Side-chain replacements in a nanobody modelled against RecF

The target was the DNA replication and repair protein RecF from Pseudoalteromonas atlantica.

Target sequence: MKLDSVQIRNLRNLQHVTFKPSHGVNFILGINGSGKSSILEAIHYLGFGRSFRTSKHKNVIQNEQESFTVFCECLEDSTTQRLGLSRSINDTVSVSINGIKGNKVSDLVSLLPVQIFTPQSSDILLGAPKLRRKYIDWCLFHVEHSFLTCSNAYSRLLKHNNALCRKQQVGYANPQRVYWTDLLAQYGSELTEFRNAMMTRLIPLITSNLAQFLPEFCVEISYYRGWEKGLELNEALTKSADRDYKNGYISVGPHKADVRFKISGKPAQEVLSRGQLRMLVAALQLATTQCLMSYTQKTCIFLLDDVGAELDAAKREVFIDRLLESNTQLFVTAIEEHQLEFIDKYQNKKMFHVEHGQVREES

Starting nanobody, numbered sequentially along the chain: EVQLVESGGGLVQPGRSLTLSCAASGFTFSEYDYSWYRQAPGKQRELVALIYGGSTLYADSVKGRFTISRDNAKNSIYLQMNSLRPEDTALYYCAAETTWFESGTESTDYWGQGTQVTVSS

Folding the sequences together gives this model.
Amino acid sequence: MKLDSVQIRNLRNLQHVTFKPSHGVNFILGINGSGKSSILEAIHYLGFGRSFRTSKHKNVIQNEQESFTVFCECLEDSTTQRLGLSRSINDTVSVSINGIKGNKVSDLVSLLPVQIFTPQSSDILLGAPKLRRKYIDWCLFHVEHSFLTCSNAYSRLLKHNNALCRKQQVGYANPQRVYWTDLLAQYGSELTEFRNAMMTRLIPLITSNLAQFLPEFCVEISYYRGWEKGLELNEALTKSADRDYKNGYISVGPHKADVRFKISGKPAQEVLSRGQLRMLVAALQLATTQCLMSYTQKTCIFLLDDVGAELDAAKREVFIDRLLESNTQLFVTAIEEHQLEFIDKYQNKKMFHVEHGQVREES
Amino acid sequence: EVQLVESGGGLVQPGRSLTLSCAASGFTFSEYDYSWYRQAPGKQRELVALIYGGSTLYADSVKGRFTISRDNAKNSIYLQMNSLRPEDTALYYCAAETTWFESGTESTDYWGQGTQVTVSS
């Protein structure tokens, strides 16, 4: 779905903002502190149920307010959808879909695939394996309708199995241990099959994008499933059981999975410059956008925060062009208009100016 | 405020039945998966039953005797306990956790205070 209109209430310095974006590319100009990143945060909240800037929802609510609200109208196949999210200081979340309340956040998020590229997006490569698992899982969530149920079951079973390990560590044997471990293996194997299939789809796309963004490097991309080759997951869990009980946690399975990027046998983050790492991240996010379009025909909403700082001018233009080719609606922030000198070639565009939490469209 | 309030516990003879209820308030009920845990005297808390995405899982010791269910209209979760045994004696807790792809990053697990079930002759 593409956004036709956006309303934002009581989000940071945005008291009441309404604007009608282009279905193509939307340029948002403003000085630091004007509210331009808060506009992206509002759209991101519709697509993730959380902020990309803070884990604390209270920091997103405007001072002296009890809640914030983000509302949008979207077009899908000539049908208008009305979507809303509100979050209060007491952490109550309200989701509205076409005037009907009581929906899950996951119902809203599934309708609005959103991706964001920020100064912190290199954390996908520099951070812990959890961030790379989230990268795969975002795509699975939007492409595979049964993924969420499987992932939730595995997470709950893992929590329970970890508790059994801590219990065994202090000398208690649980007679149901094998039962719970077998269930963990069942859902863990299914989760791993989802992720293997997704990586098979993504690797060719990432490789093709890297030929354009980093042609001087051969980046080897591999998926570590979280346990030793040649074993079924139940066998791996049995083999690690004594160690896991001594340590108090399950040490093998899809919760230990990772995506690895290597250049000449070394981790890519040890070889690539900061600018080259941003190119690798751009290639990754373009690949998930391409995968989403190819398998679901869904429109991705793509947010580029501070584009002038993140990419050089030539790469920035190529990245935007490739995103638009994938039927993407873009929202791009910049501080100064000269950082956007390439925008004249785009026919389907709008320019917005942000000042003191107010938004105006340039005519 | 977010609250989970259990009820329906009590003293019951072996072989009889009880239904536990858990009323949820202060949050969007449909956002969470729900579970029942129990803790017997001198033992660690253990998972009894889990309801998630329209599916259920049970501890082996209660499978076939206990049934977890939810009623979204009443914001309530139930545990039907049939053929009760003395070893089912415990404090029973209701728990809620959001586990969709953010793994509880922006929310915490919520626990009720528990309801006592005592099975004795």

All structures and binding outcomes here were computed, and none was measured.

For T99S, in CDR3, predicted binding held steady. Threonine had rested against the target's N152 and R156, which serine, a methyl group smaller, only grazed. That packing seemed to matter little, and the starting design remained the running best.

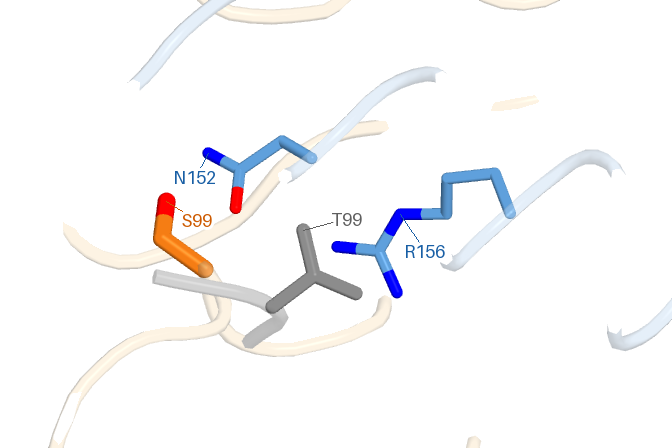
T99S beside target N152 and R156, with the old side chain gray, the new one orange and target residues blue. Throughout, dashed lines are the polar contacts of just the one model drawn; only those that persist from model to model count as bonds in the text.

Our calculations indicated that F101Y, E102T and S107D, together in CDR3, disfavored complex formation. F101 had packed against target V109 and F141, E102 had formed salt bridges with target R50 and K134, and S107 had no regular partner. The variant could not be placed reliably, so a hydroxyl in a greasy site and the missing charge were only possible explanations.

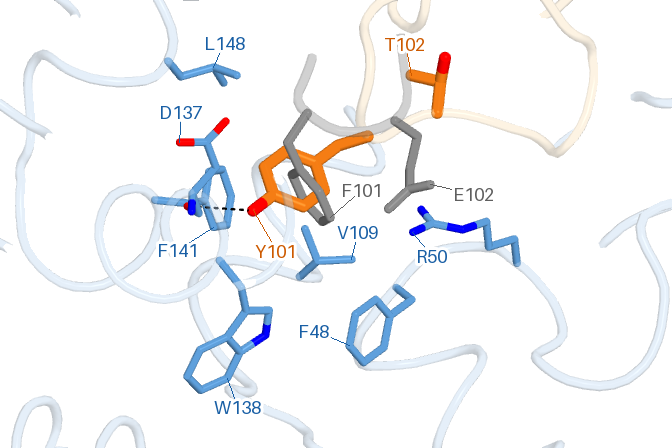
F101Y and E102T near target R50, V109 and F141.

For the CDR3 variant T99I, W100D, F101W and E102F, we expected slightly stronger binding than the running best's. I99 lay against target S155 and R156, while D100 gave up tryptophan's contacts with target F48, V105 and V109. W101 met target F141 and L148, and F102 exchanged the salt bridges for packing against target F48 and W138. The new aromatic contacts may have outweighed the losses, and all four replacements were kept.

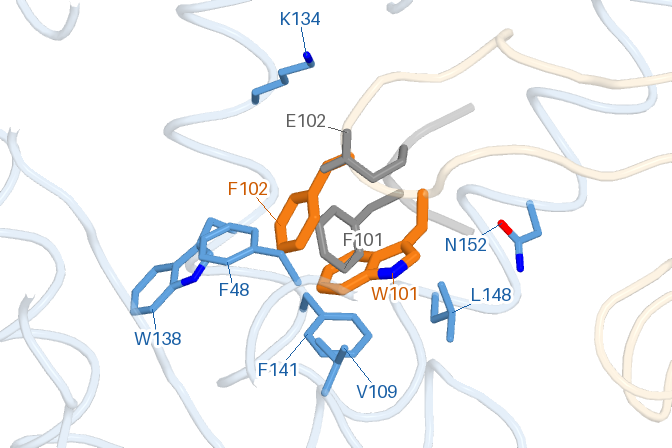
F101W and E102F among target F48, W138, F141 and L148.

Binding-wise, the I99V and S103Y variant was predicted to be impaired. Valine retained isoleucine's partners. Where serine had just brushed target R50, tyrosine packed against F48, R50 and K134, with backbone hydrogen bonds to target K130 and K134. Elsewhere, however, the binder's E97 lost its salt bridge to target K159, and the framework let go of target K167 and Y172, perhaps cancelling more than the loop gained.

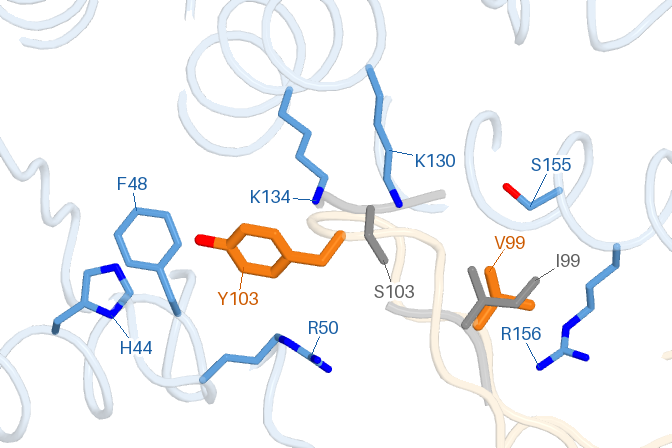
S103Y and I99V with target F48, R50, K134, S155 and R156.

Combining F27R in CDR1, L50M in CDR2 and I99V was likely, by the predictions, to be highly detrimental to binding. F27 had made no consistent contact, while L50 and I99 had both leaned on target R156. No dependable arrangement of the complex emerged, leaving the cause unresolved.

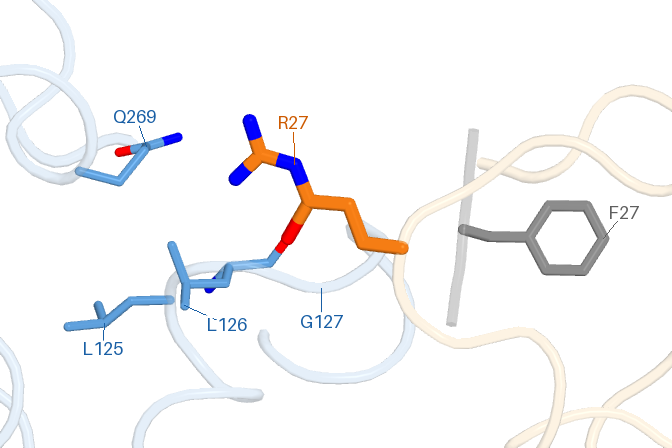
F27R near target L125, L126, G127 and Q269, with the old binder laid onto the new pose.

For S30N in CDR1 with T105E, E106T and S107T in CDR3, predicted binding was much higher. Residue 30 still only skimmed the target, and 105 remained free. T106 reached target S155, where glutamate had no partner, but T107 lost serine's hydrogen bond to target K159. The framework's D60 and S61 gained backbone hydrogen bonds to target Q176. These modest shifts did not readily explain so large a gain. The variant became the running best.

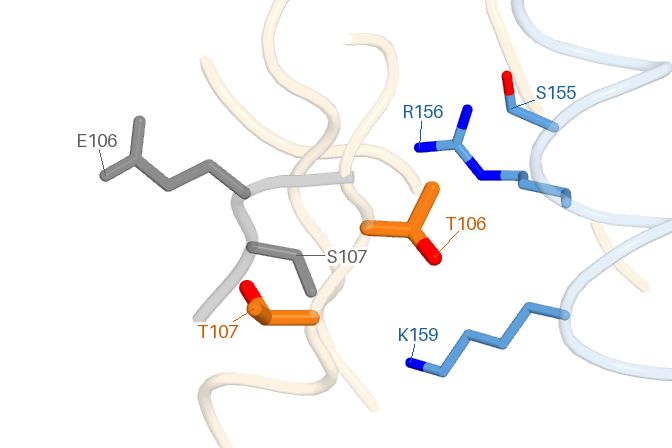
E106T and S107T near target S155, R156 and K159, with the old binder superimposed on the new pose.

Our calculations indicated that D33Q, Y58K, E97Y and T107E, spread over all three CDRs, were together neutral toward complex formation. D33 and E97 had both formed salt bridges with target R156. Their successors packed against it, Q33 hydrogen bonding to target N152 and Y97 to the arginine itself, plausibly an even trade. K58 preserved a backbone hydrogen bond to target Y179, and E107 lost a faint contact with target K159. None was carried forward.

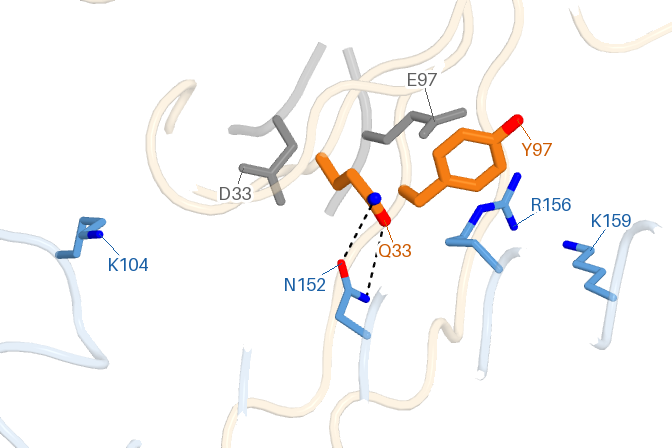
D33Q and E97Y with target K104, N152, R156 and K159.

For the L50F, T107S, T108D and D109Q variant, we expected stronger binding than the running best's. Leucine had touched target R156, whereas the broader phenylalanine also reached L157. The restored S107 made a backbone hydrogen bond to target K159, which D108 no longer grazed and Q109 now did. The binder's E105 also gained a salt bridge to target K130. Fuller coverage of the helix may have helped, though no replacement was isolated. All four were kept.

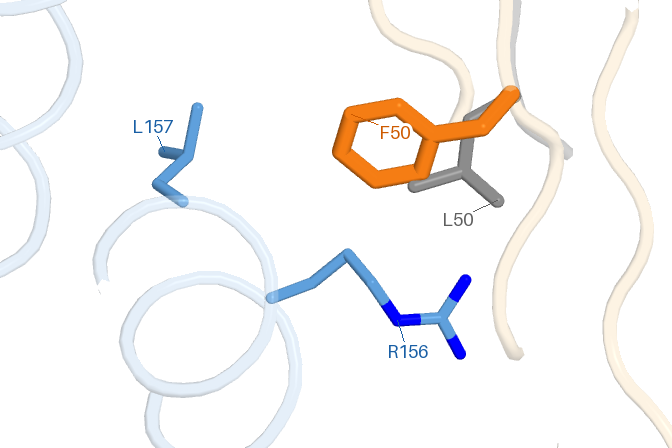
L50F against target R156 and L157.

In binding terms, the Y52T and I99L variant was computed to be unchanged. In CDR2, residue 52 shifted from target A153 to R156, while L99 kept isoleucine's contact with target N152 and added S155. This helical surface apparently accepted either arrangement, and the running best stood.

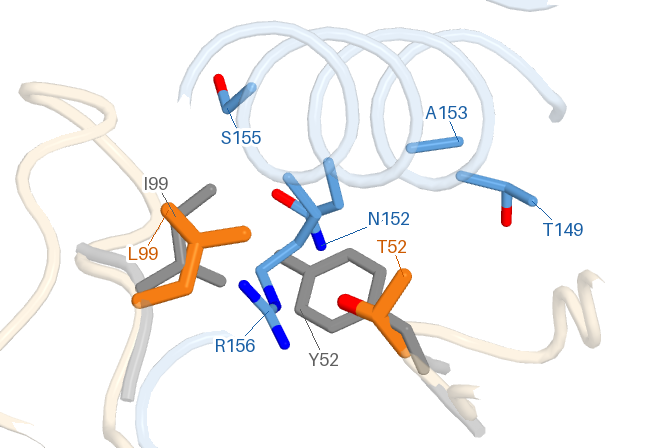
Y52T and I99L along target N152, A153, S155 and R156.

F102Y, D108T and Q109D together were predicted to be neutral relative to the running best. Tyrosine retained the ring's contacts with target F48, R50 and K134 but not W138. T108 gained a hydrogen bond to target K159 as the binder's E97 lost its salt bridge there, and D109 had no partner. The exchanges seemed to balance, and the variant was set aside.

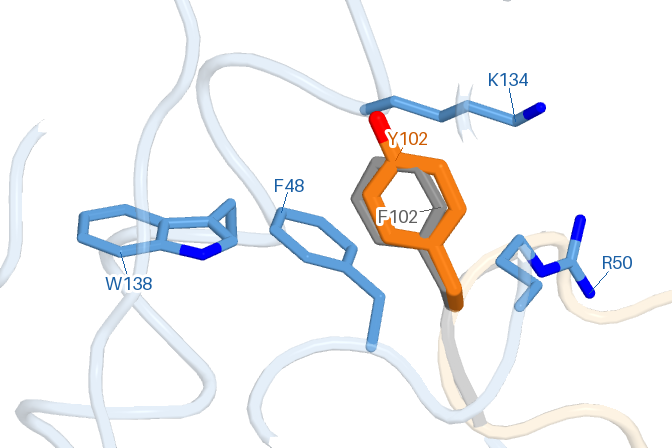
F102Y among target F48, R50, K134 and W138.

For G54D, S103T and T106V, modelled binding was slightly higher. CDR2 residue 54 stayed clear of the target, and T103 settled against target K134, which serine had scarcely reached. V106 traded a hydrogen bond to target K159 for packing across S155, R156 and K159. The aliphatic stems of arginine and lysine may have suited the added methyl groups. This became the running best.

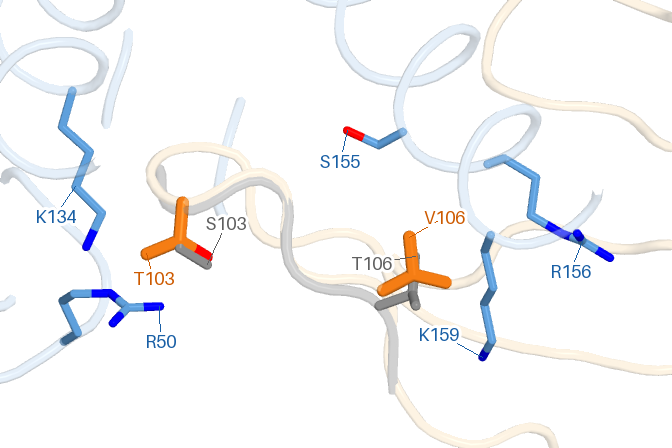
T106V and S103T with target K134, S155, R156 and K159.

Our calculations indicated that E31D, D108T and Q109D were neutral toward complex formation. In CDR1, E31 had packed against target V105 and hydrogen bonded to its backbone, and the shorter aspartate did neither. Residues 108 and 109 stayed marginal. A new salt bridge from the binder's D33 to target K104 may have compensated, and the running best was retained.

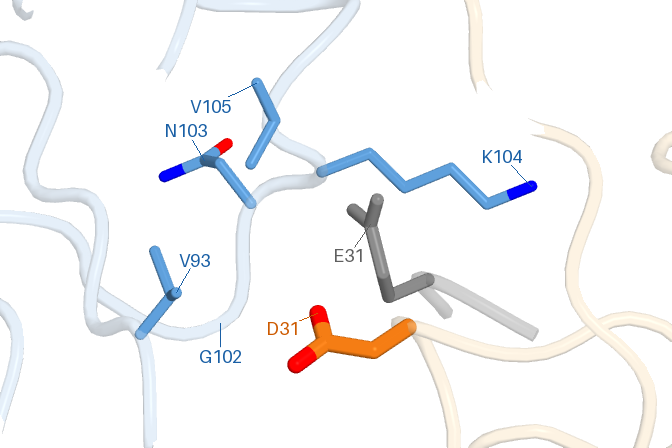
E31D near target V93, G102, N103, K104 and V105.

For the D108M and Q109D variant, we expected binding on par with the running best's. Methionine only brushed target R156 and K159, little more than aspartate had done, and D109 lost glutamine's slight contact with both. These positions probably lay too far out to matter much, and neither replacement was kept.

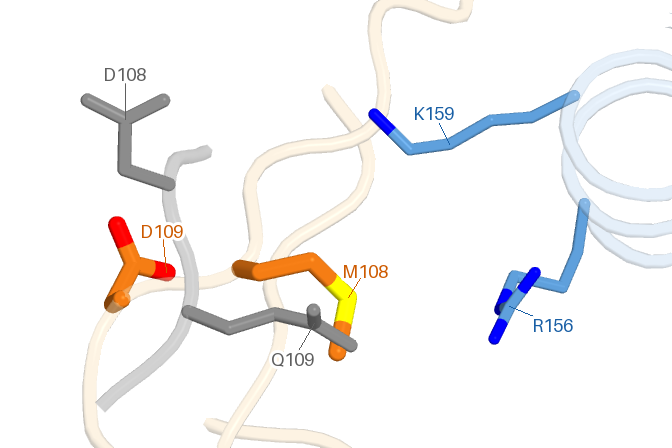
D108M and Q109D near target R156 and K159, with the old binder laid onto the new pose.

Binding-wise, the N30W, S35D and S107D variant was predicted to be unchanged. N30 had hydrogen bonded to the backbone of target G102, whereas W30 bonded to that of N103 and lay against G102 and K104. D35 turned a glancing contact with target R156 into a salt bridge. Against that, D107 lost the backbone bond to target K159, and the binder's Y37 lost its bond to target R156. The gains appeared to be offset, and the running best stood.

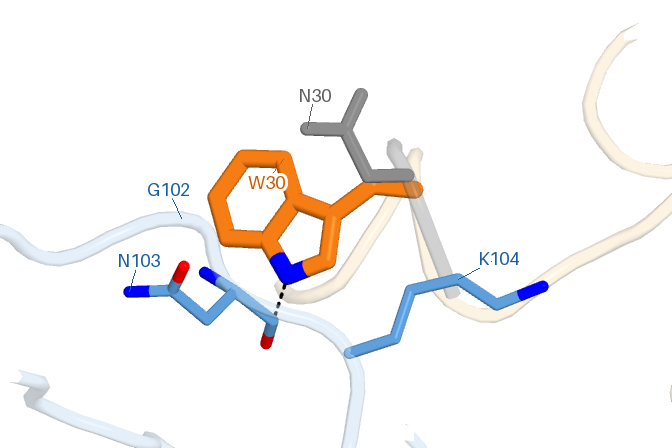
N30W beside target G102, N103 and K104.

F50W with D108T and Q109D was likely, in the models, to be neutral for binding. Tryptophan stayed on target R156 but swapped L157 for A153, while residues 108 and 109 again made little or no contact. The site seemed to have room for the larger ring without rewarding it, and the variant was not adopted.

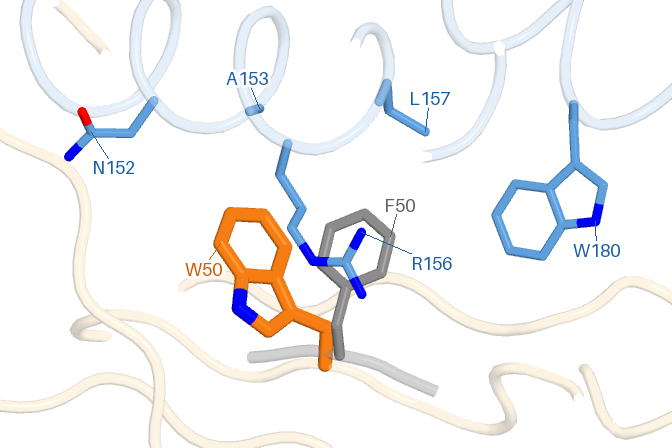
F50W with target A153, R156, L157 and W180.

For D100Q, W101Y and T103Y, predicted binding was far lower. In the running best, D100 had formed a salt bridge with target R50, and T103 had rested on target K134. W101 had packed against target F48, V109 and F141 and hydrogen bonded to the F48 backbone. The variant had no trustworthy pose. Both variants with tyrosine at 101 ended this way, which cast suspicion on it, although each carried other replacements.

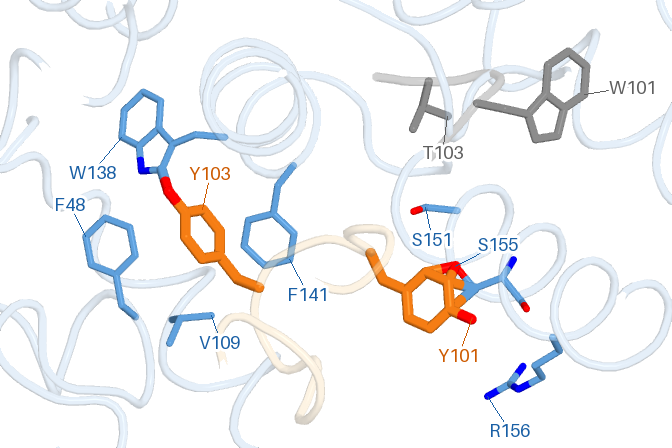
W101Y and T103Y near target F48, V109, W138 and F141, with the old binder superimposed on the new pose.

The best design overall was the one completed by G54D, S103T and T106V. It was predicted to bind far better than the start, with a confidently modelled interface.

Final sequence: EVQLVESGGGLVQPGRSLTLSCAASGFTFNEYDYSWYRQAPGKQRELVAFIYGDSTLYADSVKGRFTISRDNAKNSIYLQMNSLRPEDTALYYCAAETIDWFTGEVSDQYWGQGTQVTVSS

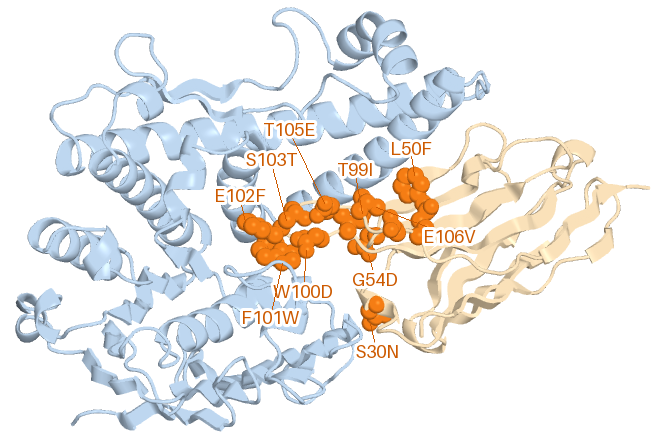
The final complex, with the target pale blue, the binder pale orange and side chains that differ from the start as orange spheres.

The predictions favored large hydrophobic rings at binder positions 101 and 102, tryptophan and phenylalanine, against the target's F48, V109, W138 and F141, flanked by an acidic D100 facing target R50 and a small T103 on target K134. Along the target helix from N152 to K159, they favored an aromatic at binder position 50 and aliphatic side chains at 99 and 106, with E97 and Y37 as polar partners for target R156. The binder's unchanged L47, L57 and A59 supplied nonpolar packing around target W180 and Y187, while its residues 58, 60 and 61 hydrogen bonded to target Y179 and Q176.

Further variation at binder positions 30, 31, 108 and 109 brought no predicted gain. The replacements to avoid were tyrosine at 101 or 103 and valine at 99, which appeared only in variants predicted to bind worse, although none was tested alone.